Reading a nanobody's interface with CheW

The target is the chemotaxis protein CheW from Paenibacillaceae: MLLEQTQFIEFQIDQERYAFYIEDVQEIIKIQVLKQFPHAIPYVKGVINLRGQIVPVVSLRGLFHYREVEPTKDTRIIFVNHNNSIIGVIVDEVQRVASFSTIQPPPEKVGDMKGSTFVGIGVAEDGLVAIIRIGQIL

The starting binder is a nanobody: QVQLVESGGGLVQAGGSLRLSCVVSGSIFSYHHMGWYRQAPGKQRELVAAILRRGVALYVDSVKGRFTISKDNAKKTVYLQMNSLKPEDTADYFCNLAPGLNSDDGVWGQGTQVTVSS

This is the structural model for those sequences.
């Protein structure tokens, strides 16, 4: 068994840096038109058929209380695993596969969000990256 | 029944280029993501580039702009074009084919050594 470096998928919302653990990510695709239906939850944007499975898609901008924006060519849907389910998460751009030399505890608050929303803060050479797991934000 | 065969490694001077190939035998090529990992002596294995089944490519920052991952579905082959090689790129390079980005469920090749001399 080879030792694996802990790696992440880094993405952006409104130029703020976030990451999921790479093992939580099932797939990443370009944004596409979603089947929409009326509902009471504004951040739920619709559903998509991912290889025969109907997967709900949410806006991370909506979840994090950012202003919604029109999709661009860089807009992505990250499909993440949570409790044997898959959820699609819309993000502004997927940047890279990242690793961090240091992961610090999250502060008590990050903007309007509680620190408990985040797993930690990854320290990169050029800045800080908020590490999240989908189960902590839903 | 699924086998991955890497090739294209070797000794090259800094600034040079190499192209790695990974040929997949079996029927699972189109259902999986493909990744190139590397492991230098005394270091943990790291993913350096991945091409997802729908064509999205991802890179670690240290190789972005220098390495390009691509695939040929007809030949069931994934490639890693490595340009502007540095001594830090010296490692065993492994191809991985997995249903998600978690390599624990994947299939590995035997590896091909890349050595970049200064």
């Amino acid at each position: 068994m080879l030792l694996e470096q802990t790696q992440f998928i880094e993405f952006q919302i409104d130029q703020e840096r976030y990451a999921f653990y790479i093992e939580d990510v099932q797939e990443i695709i370009k944004i596409q038109v979603l089947k929409q239906f009326p509902h009471a939850i504004p951040y739920v944007k619709g559903v998509i058929n991912l290889r025969g499975q109907i997967v709900p898609v949410v806006s991370l901008r909506g979840l994090f209380h950012y202003r919604e924006v029109e999709p661009t060519k860089d807009t992505r849907i990250i499909f993440v695993n949570h409790n044997n389910s898959i959820i699609g998460v819309i993000v502004d751009e997927v940047q890279r596969v990242a690793s961090f030399s240091t992961i610090q505890p999250p502060p008590e608050k990050v903007g309007d969000m509680k620190g408990s929303t985040f797993v930690g803060i990854g320290v990169a050479e050029d800045g800080l990256v908020a590490i999240i797991r989908i189960g902590q934000i839903l | 029944q699924v086998q991955l065969v890497e090739s294209g490694g070797g000794l090259v001077q800094a600034g040079g280029s190499l192209r790695l190939s990974c040929v997949v035998s079996g029927s699972i090529f189109s259902y999986h993501h493909m990744g190139w990992y590397r492991q230098a002596p005394g270091k943990q294995r790291e993913l350096v580039a991945a091409i997802l089944r729908r064509g999205v490519a991802l890179y670690v920052d240290s190789v972005k702009g220098r390495f390009t991952i691509s695939k040929d579905n007809a030949k069931k082959t994934v490639y890693l074009q490595m340009n502007s090689l540095k001594p830090e790129d010296t490692a065993d390079y492994f191809c991985n084919l997995a249903p998600g980005l978690n390599s624990d469920d994947g299939v590995w090749g035997q590896g091909t050594q890349v050595t970049v001399s200064s």

Residues are numbered sequentially along each chain, without an antibody scheme. The nanobody's CDR2 lies against the target's E27, I28 and I29, near R51, while CDR3 reaches the target's I9 and I22 through Q26. The framework meets the target's N-terminal segment and its strand from Q95 to V97. Every structure and outcome here is a computer prediction, and none is an experimental measurement.

What does L58M, in CDR2, do to the starting design? The modelled interaction gets much weaker. The binder's L58 rests against the target's I28, whereas the methionine variant has no dependable placement. Both side chains are hydrophobic, so leucine's compact, branched shape may be what matters.

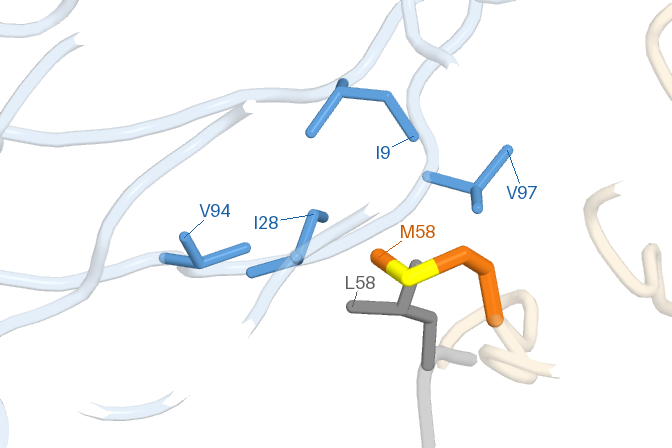
L58M near the target's I9, I28, V94 and V97, with the old side chain gray, the new one orange and target residues blue. In every panel, a dashed line is a polar contact in that particular model; the discussion ignores those that don't recur across predictions.

How does R53K/L58F/Y59H/G100D fare? It greatly weakens the modelled interaction, leaving the binding arrangement uncertain. In the starting binder, R53 forms a salt bridge with the target's E27, and Y59 pairs backbone to backbone with the target's V97. Lysine keeps the charge, but phenylalanine reshapes the side chain facing the target's I28. No single change can be blamed.

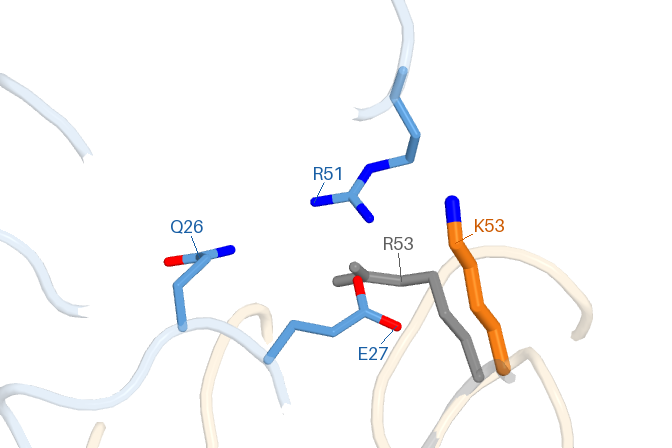
R53K near the target's Q26, E27 and R51, with the variant overlaid on the earlier design's pose.

What follows from L52V in CDR2? The modelled interaction becomes far weaker. The binder's L52 also leans on the target's I28. Valine is a carbon shorter and may fail to reach it, though the variant's position is too uncertain to confirm this.

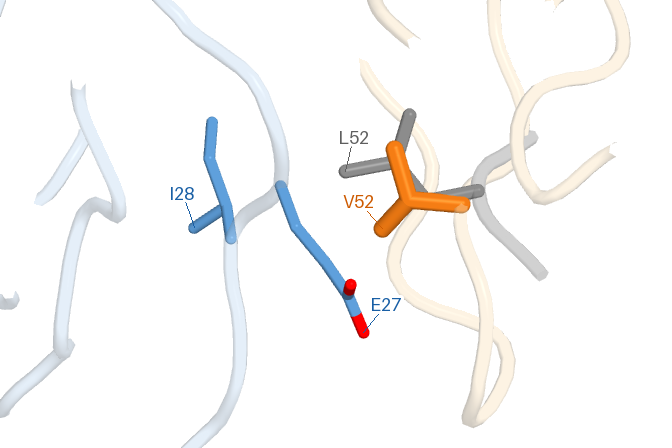
L52V beside the target's E27 and I28.

What is the effect of P99S in CDR3? A much weaker modelled interaction results, with no reliable docking. The binder's P99 hydrogen-bonds to the target's Q26 through its backbone, which serine could also do. The contacts therefore do not explain the loss; perhaps proline's rigid ring holds the loop in shape.

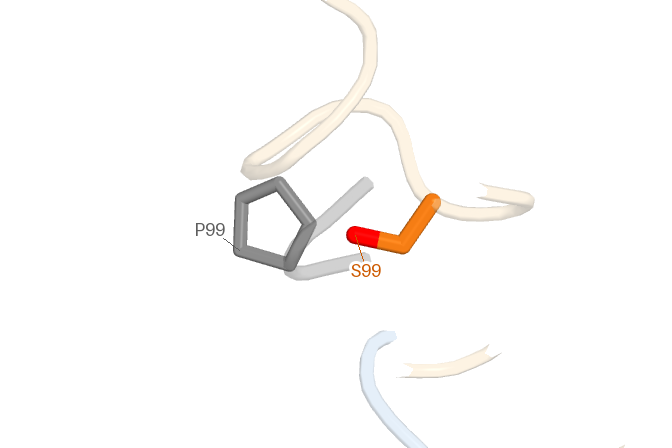
P99S with the variant overlaid on the earlier design's pose, where no target residue is close enough to draw.

What happens with L52P/R53T/P99A/G100S? The modelled interaction weakens sharply, and the binder finds no convincing position. The variant gives up the leucine against the target's I28, the arginine paired with its E27, and the CDR3 proline. Any of these losses could contribute.

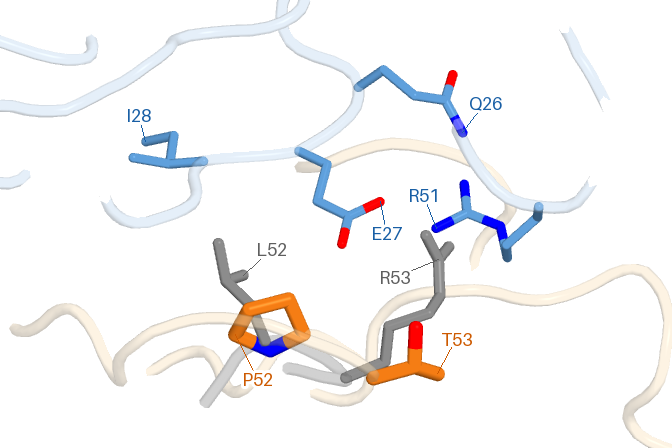
R53T and L52P near the target's Q26, E27, I28 and R51.

Where does R54Q/P99S/G100A/S103H lead? It leads to a far weaker modelled interaction and an unresolved placement. Originally the binder's R54 lies against the target's I29, while its G100 and S103 only graze the target. P99S is harmful alone, so this result says little about the other changes.

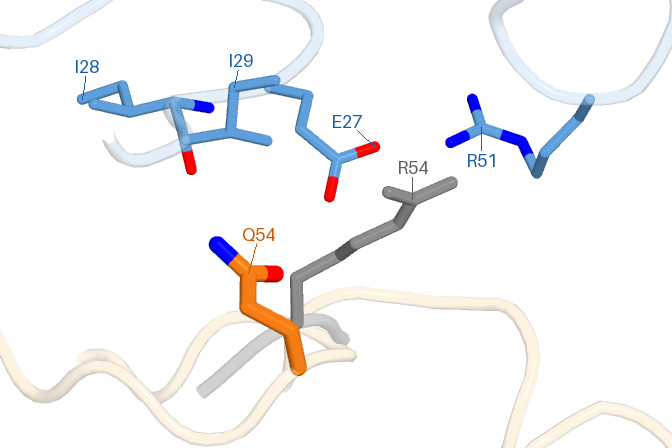
R54Q near the target's E27, I28, I29 and R51, with the variant overlaid on the earlier design's pose.

How does the design respond to L52F/R53S/R54S/L101T? The modelled interaction gets weaker, and the nanobody docks differently. Its F52 now meets the target's F37, V47 and P56, and both new serines hydrogen-bond to the target's I54 backbone. The binder's L101 had nestled against the target's I9, I22 and V25, but threonine merely brushes the target's N49. Losing that hydrophobic anchor may encourage the move, although its effect is not isolated.

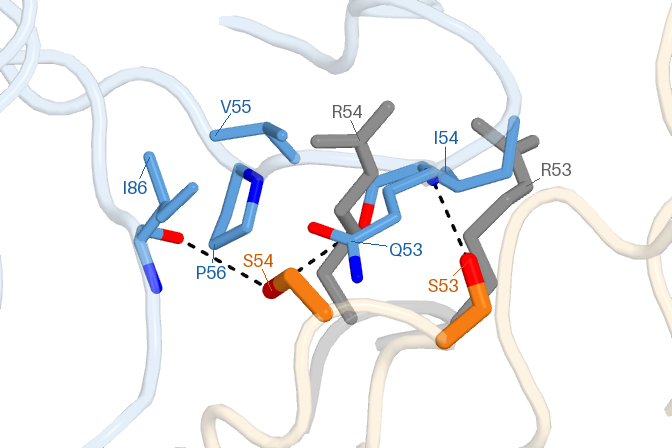
R54S and R53S near the target's Q53, I54, V55, P56 and I86, with the old binder overlaid on the new pose.

What does L58Y do alone? It makes the modelled interaction much weaker, with no trustworthy pose. Tyrosine puts a broad ring and a hydroxyl where leucine meets the target's I28. Together with the methionine result, this suggests a site that is particular about shape.

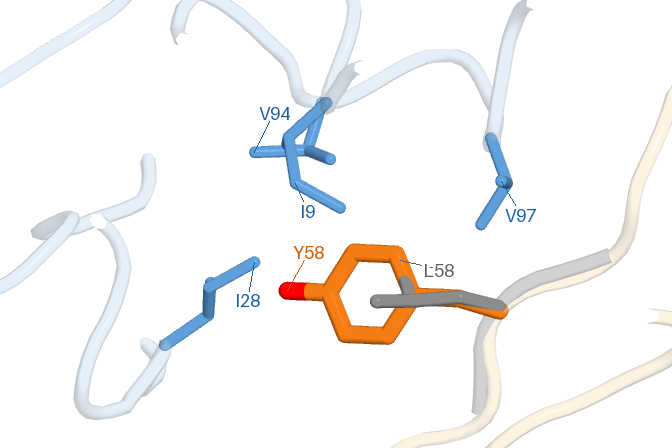
L58Y near the target's I9, I28, V94 and V97, with the variant overlaid on the earlier design's pose.

What comes of R53A/P99W/G100L/S103D? The modelled interaction is greatly weakened. Alanine cannot keep the salt bridge to the target's E27, and bulky residues replace the binder's proline and glycine near the target's V25 and Q26. Crowding or a distorted loop is plausible, but no firm structure emerges to show either.

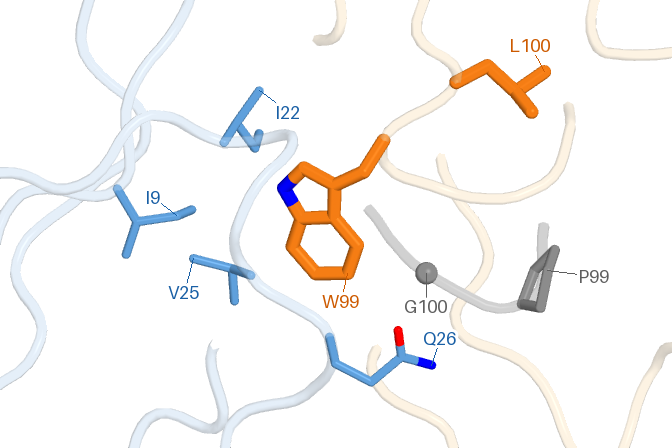
P99W and G100L near the target's I9, I22, V25 and Q26, with the variant overlaid on the earlier design's pose.

How does R53L/V56T/L58D/G100Y compare with the start? Its modelled interaction is far weaker and its placement doubtful. The binder's V56 and L58 both touch the target's I28, and they become polar and charged respectively. That probably suits a hydrophobic surface poorly, though the other changes may contribute.

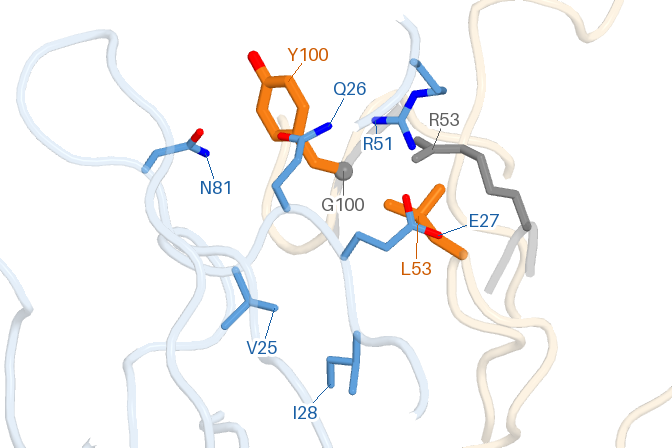
R53L and G100Y near the target's V25, Q26, E27, I28, R51 and N81, with the variant overlaid on the earlier design's pose.

What does reversing a CDR2 charge with R53E do? The modelled interaction gets much stronger. Arginine pairs with the target's E27 but sits beside its positive R51. Glutamate makes the opposite trade, forming a salt bridge with R51 while lying near E27. The target's R51 also gains hydrogen bonds from the binder's H33 and P99 backbone. These gains seem to outweigh the repulsion from E27 and a new approach of the binder's D104 to the target's E4. This variant becomes the best design so far.

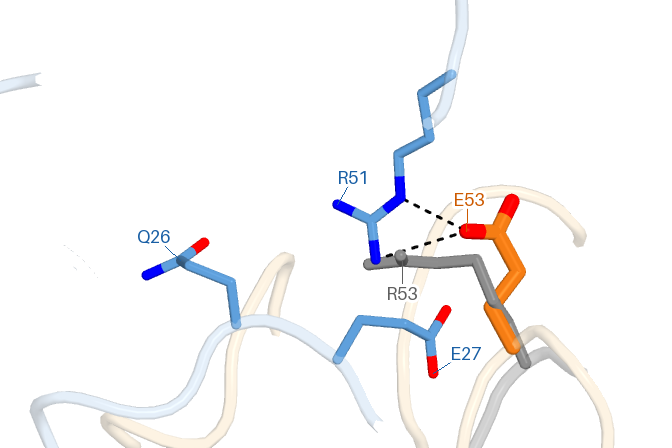
R53E beside the target's Q26, E27 and R51.

With E53 in place, what does R54S do? It makes the modelled interaction stronger. The arginine lies against the target's E27 and I29. Serine keeps the I29 contact and adds hydrogen bonds to E27 and the target's I28 backbone, suggesting that a small polar group fits this strand well. The same change appears in the earlier variant that docks elsewhere, but here it is tested alone. R53E/R54S is now the best design so far.

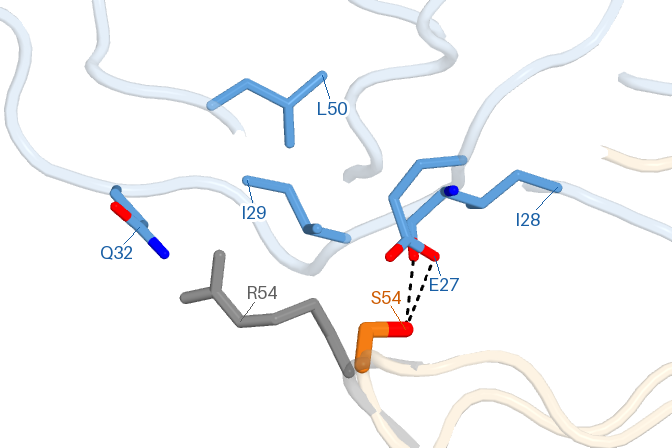
R54S near the target's E27, I28, I29, Q32 and L50.

What happens when H33Y/E53D/S54F/V56I is added? The modelled interaction becomes much weaker, with no settled arrangement. In the best design so far, H33 hydrogen-bonds to the target's Q26 backbone and R51, while E53 shows only a faint contact with the target's E27. Phenylalanine removes the hydroxyl that S54 offers the target strand, a possible cause that cannot be separated from the rest.

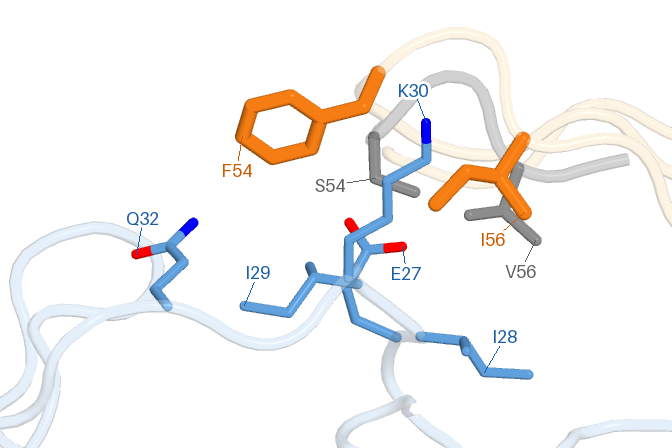
S54F and V56I near the target's E27, I28, I29, K30 and Q32, with the variant overlaid on the earlier design's pose.

How does N102R, in CDR3, affect the R53E/R54S design? The modelled interaction weakens greatly. The binder's N102 sits against the target's E23, so arginine might seem a natural salt-bridge partner, yet no credible pose results. The contacts leave this unexplained, though the longer side chain may not fit.

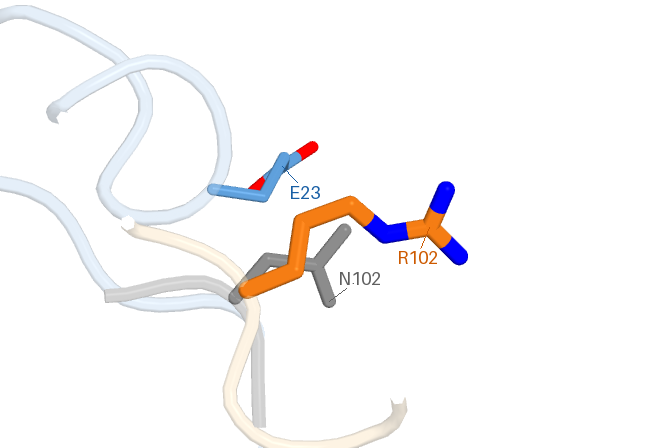
N102R beside the target's E23, with the variant overlaid on the earlier design's pose.

What does F29P/H33R/V56I/G100N do to the R53E/R54S design? The modelled interaction gets stronger. The binder's I56 extends valine's contact with the target's I28 to I29, N100 rests on the target's Q26 where glycine hardly reached, and S54 gains a backbone hydrogen bond to the target's E27. In CDR1, position 29 has no lasting contact before or after, and R33 loses those histidine made. Fuller packing may explain the gain, but no change earns individual credit. All are kept.

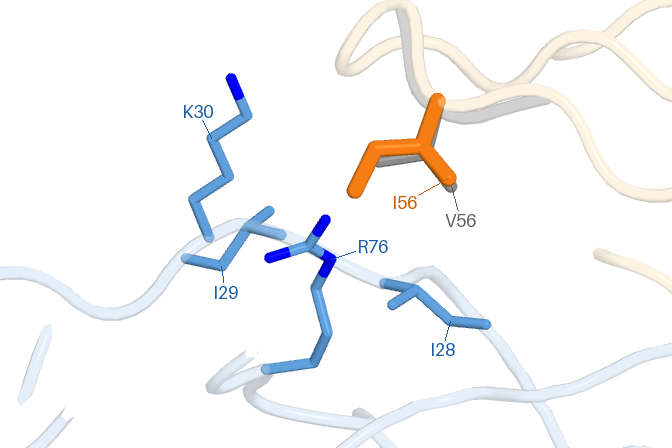
V56I near the target's I28, I29, K30 and R76.

The best design overall carries F29P/H33R/R53E/R54S/V56I/G100N, with a confidently predicted interface and a modelled interaction much stronger than at the start: QVQLVESGGGLVQAGGSLRLSCVVSGSIPSYHRMGWYRQAPGKQRELVAAILESGIALYVDSVKGRFTISKDNAKKTVYLQMNSLKPEDTADYFCNLAPNLNSDDGVWGQGTQVTVSS

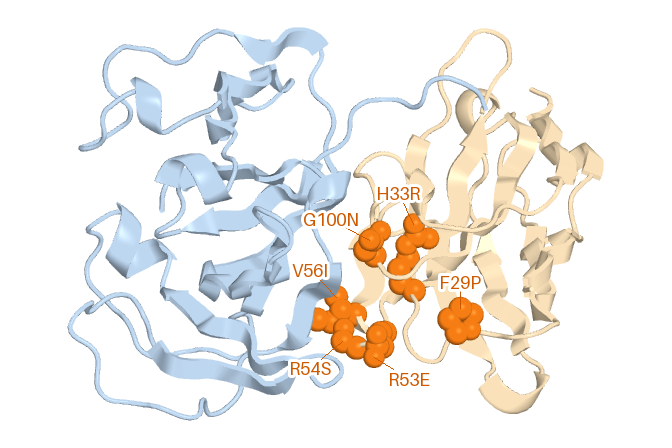
The whole final complex, with the target pale blue, the binder pale orange and side chains that differ from the start as orange spheres.

For this target, the predictions favor hydrophobic cover over I28 and I29, supplied by leucines at binder positions 52 and 58 and valine or isoleucine at 56. They favor glutamate at binder position 53, facing the target's R51, and a small hydrogen-bonding serine at 54. In CDR3, they favor keeping P99 and N102, with L101 against the target's I9, I22 and V25.

The best model also retains supporting contacts that are never tested alone: the binder's R45 and D61 form salt bridges with the target's E4 and R96, and its Y59 backbone pairs with the target's V97. The predictions argue against shortening the binder's L52, replacing L58 with methionine or tyrosine, exchanging P99 for serine, or placing arginine at 102 simply because an acidic target residue is nearby.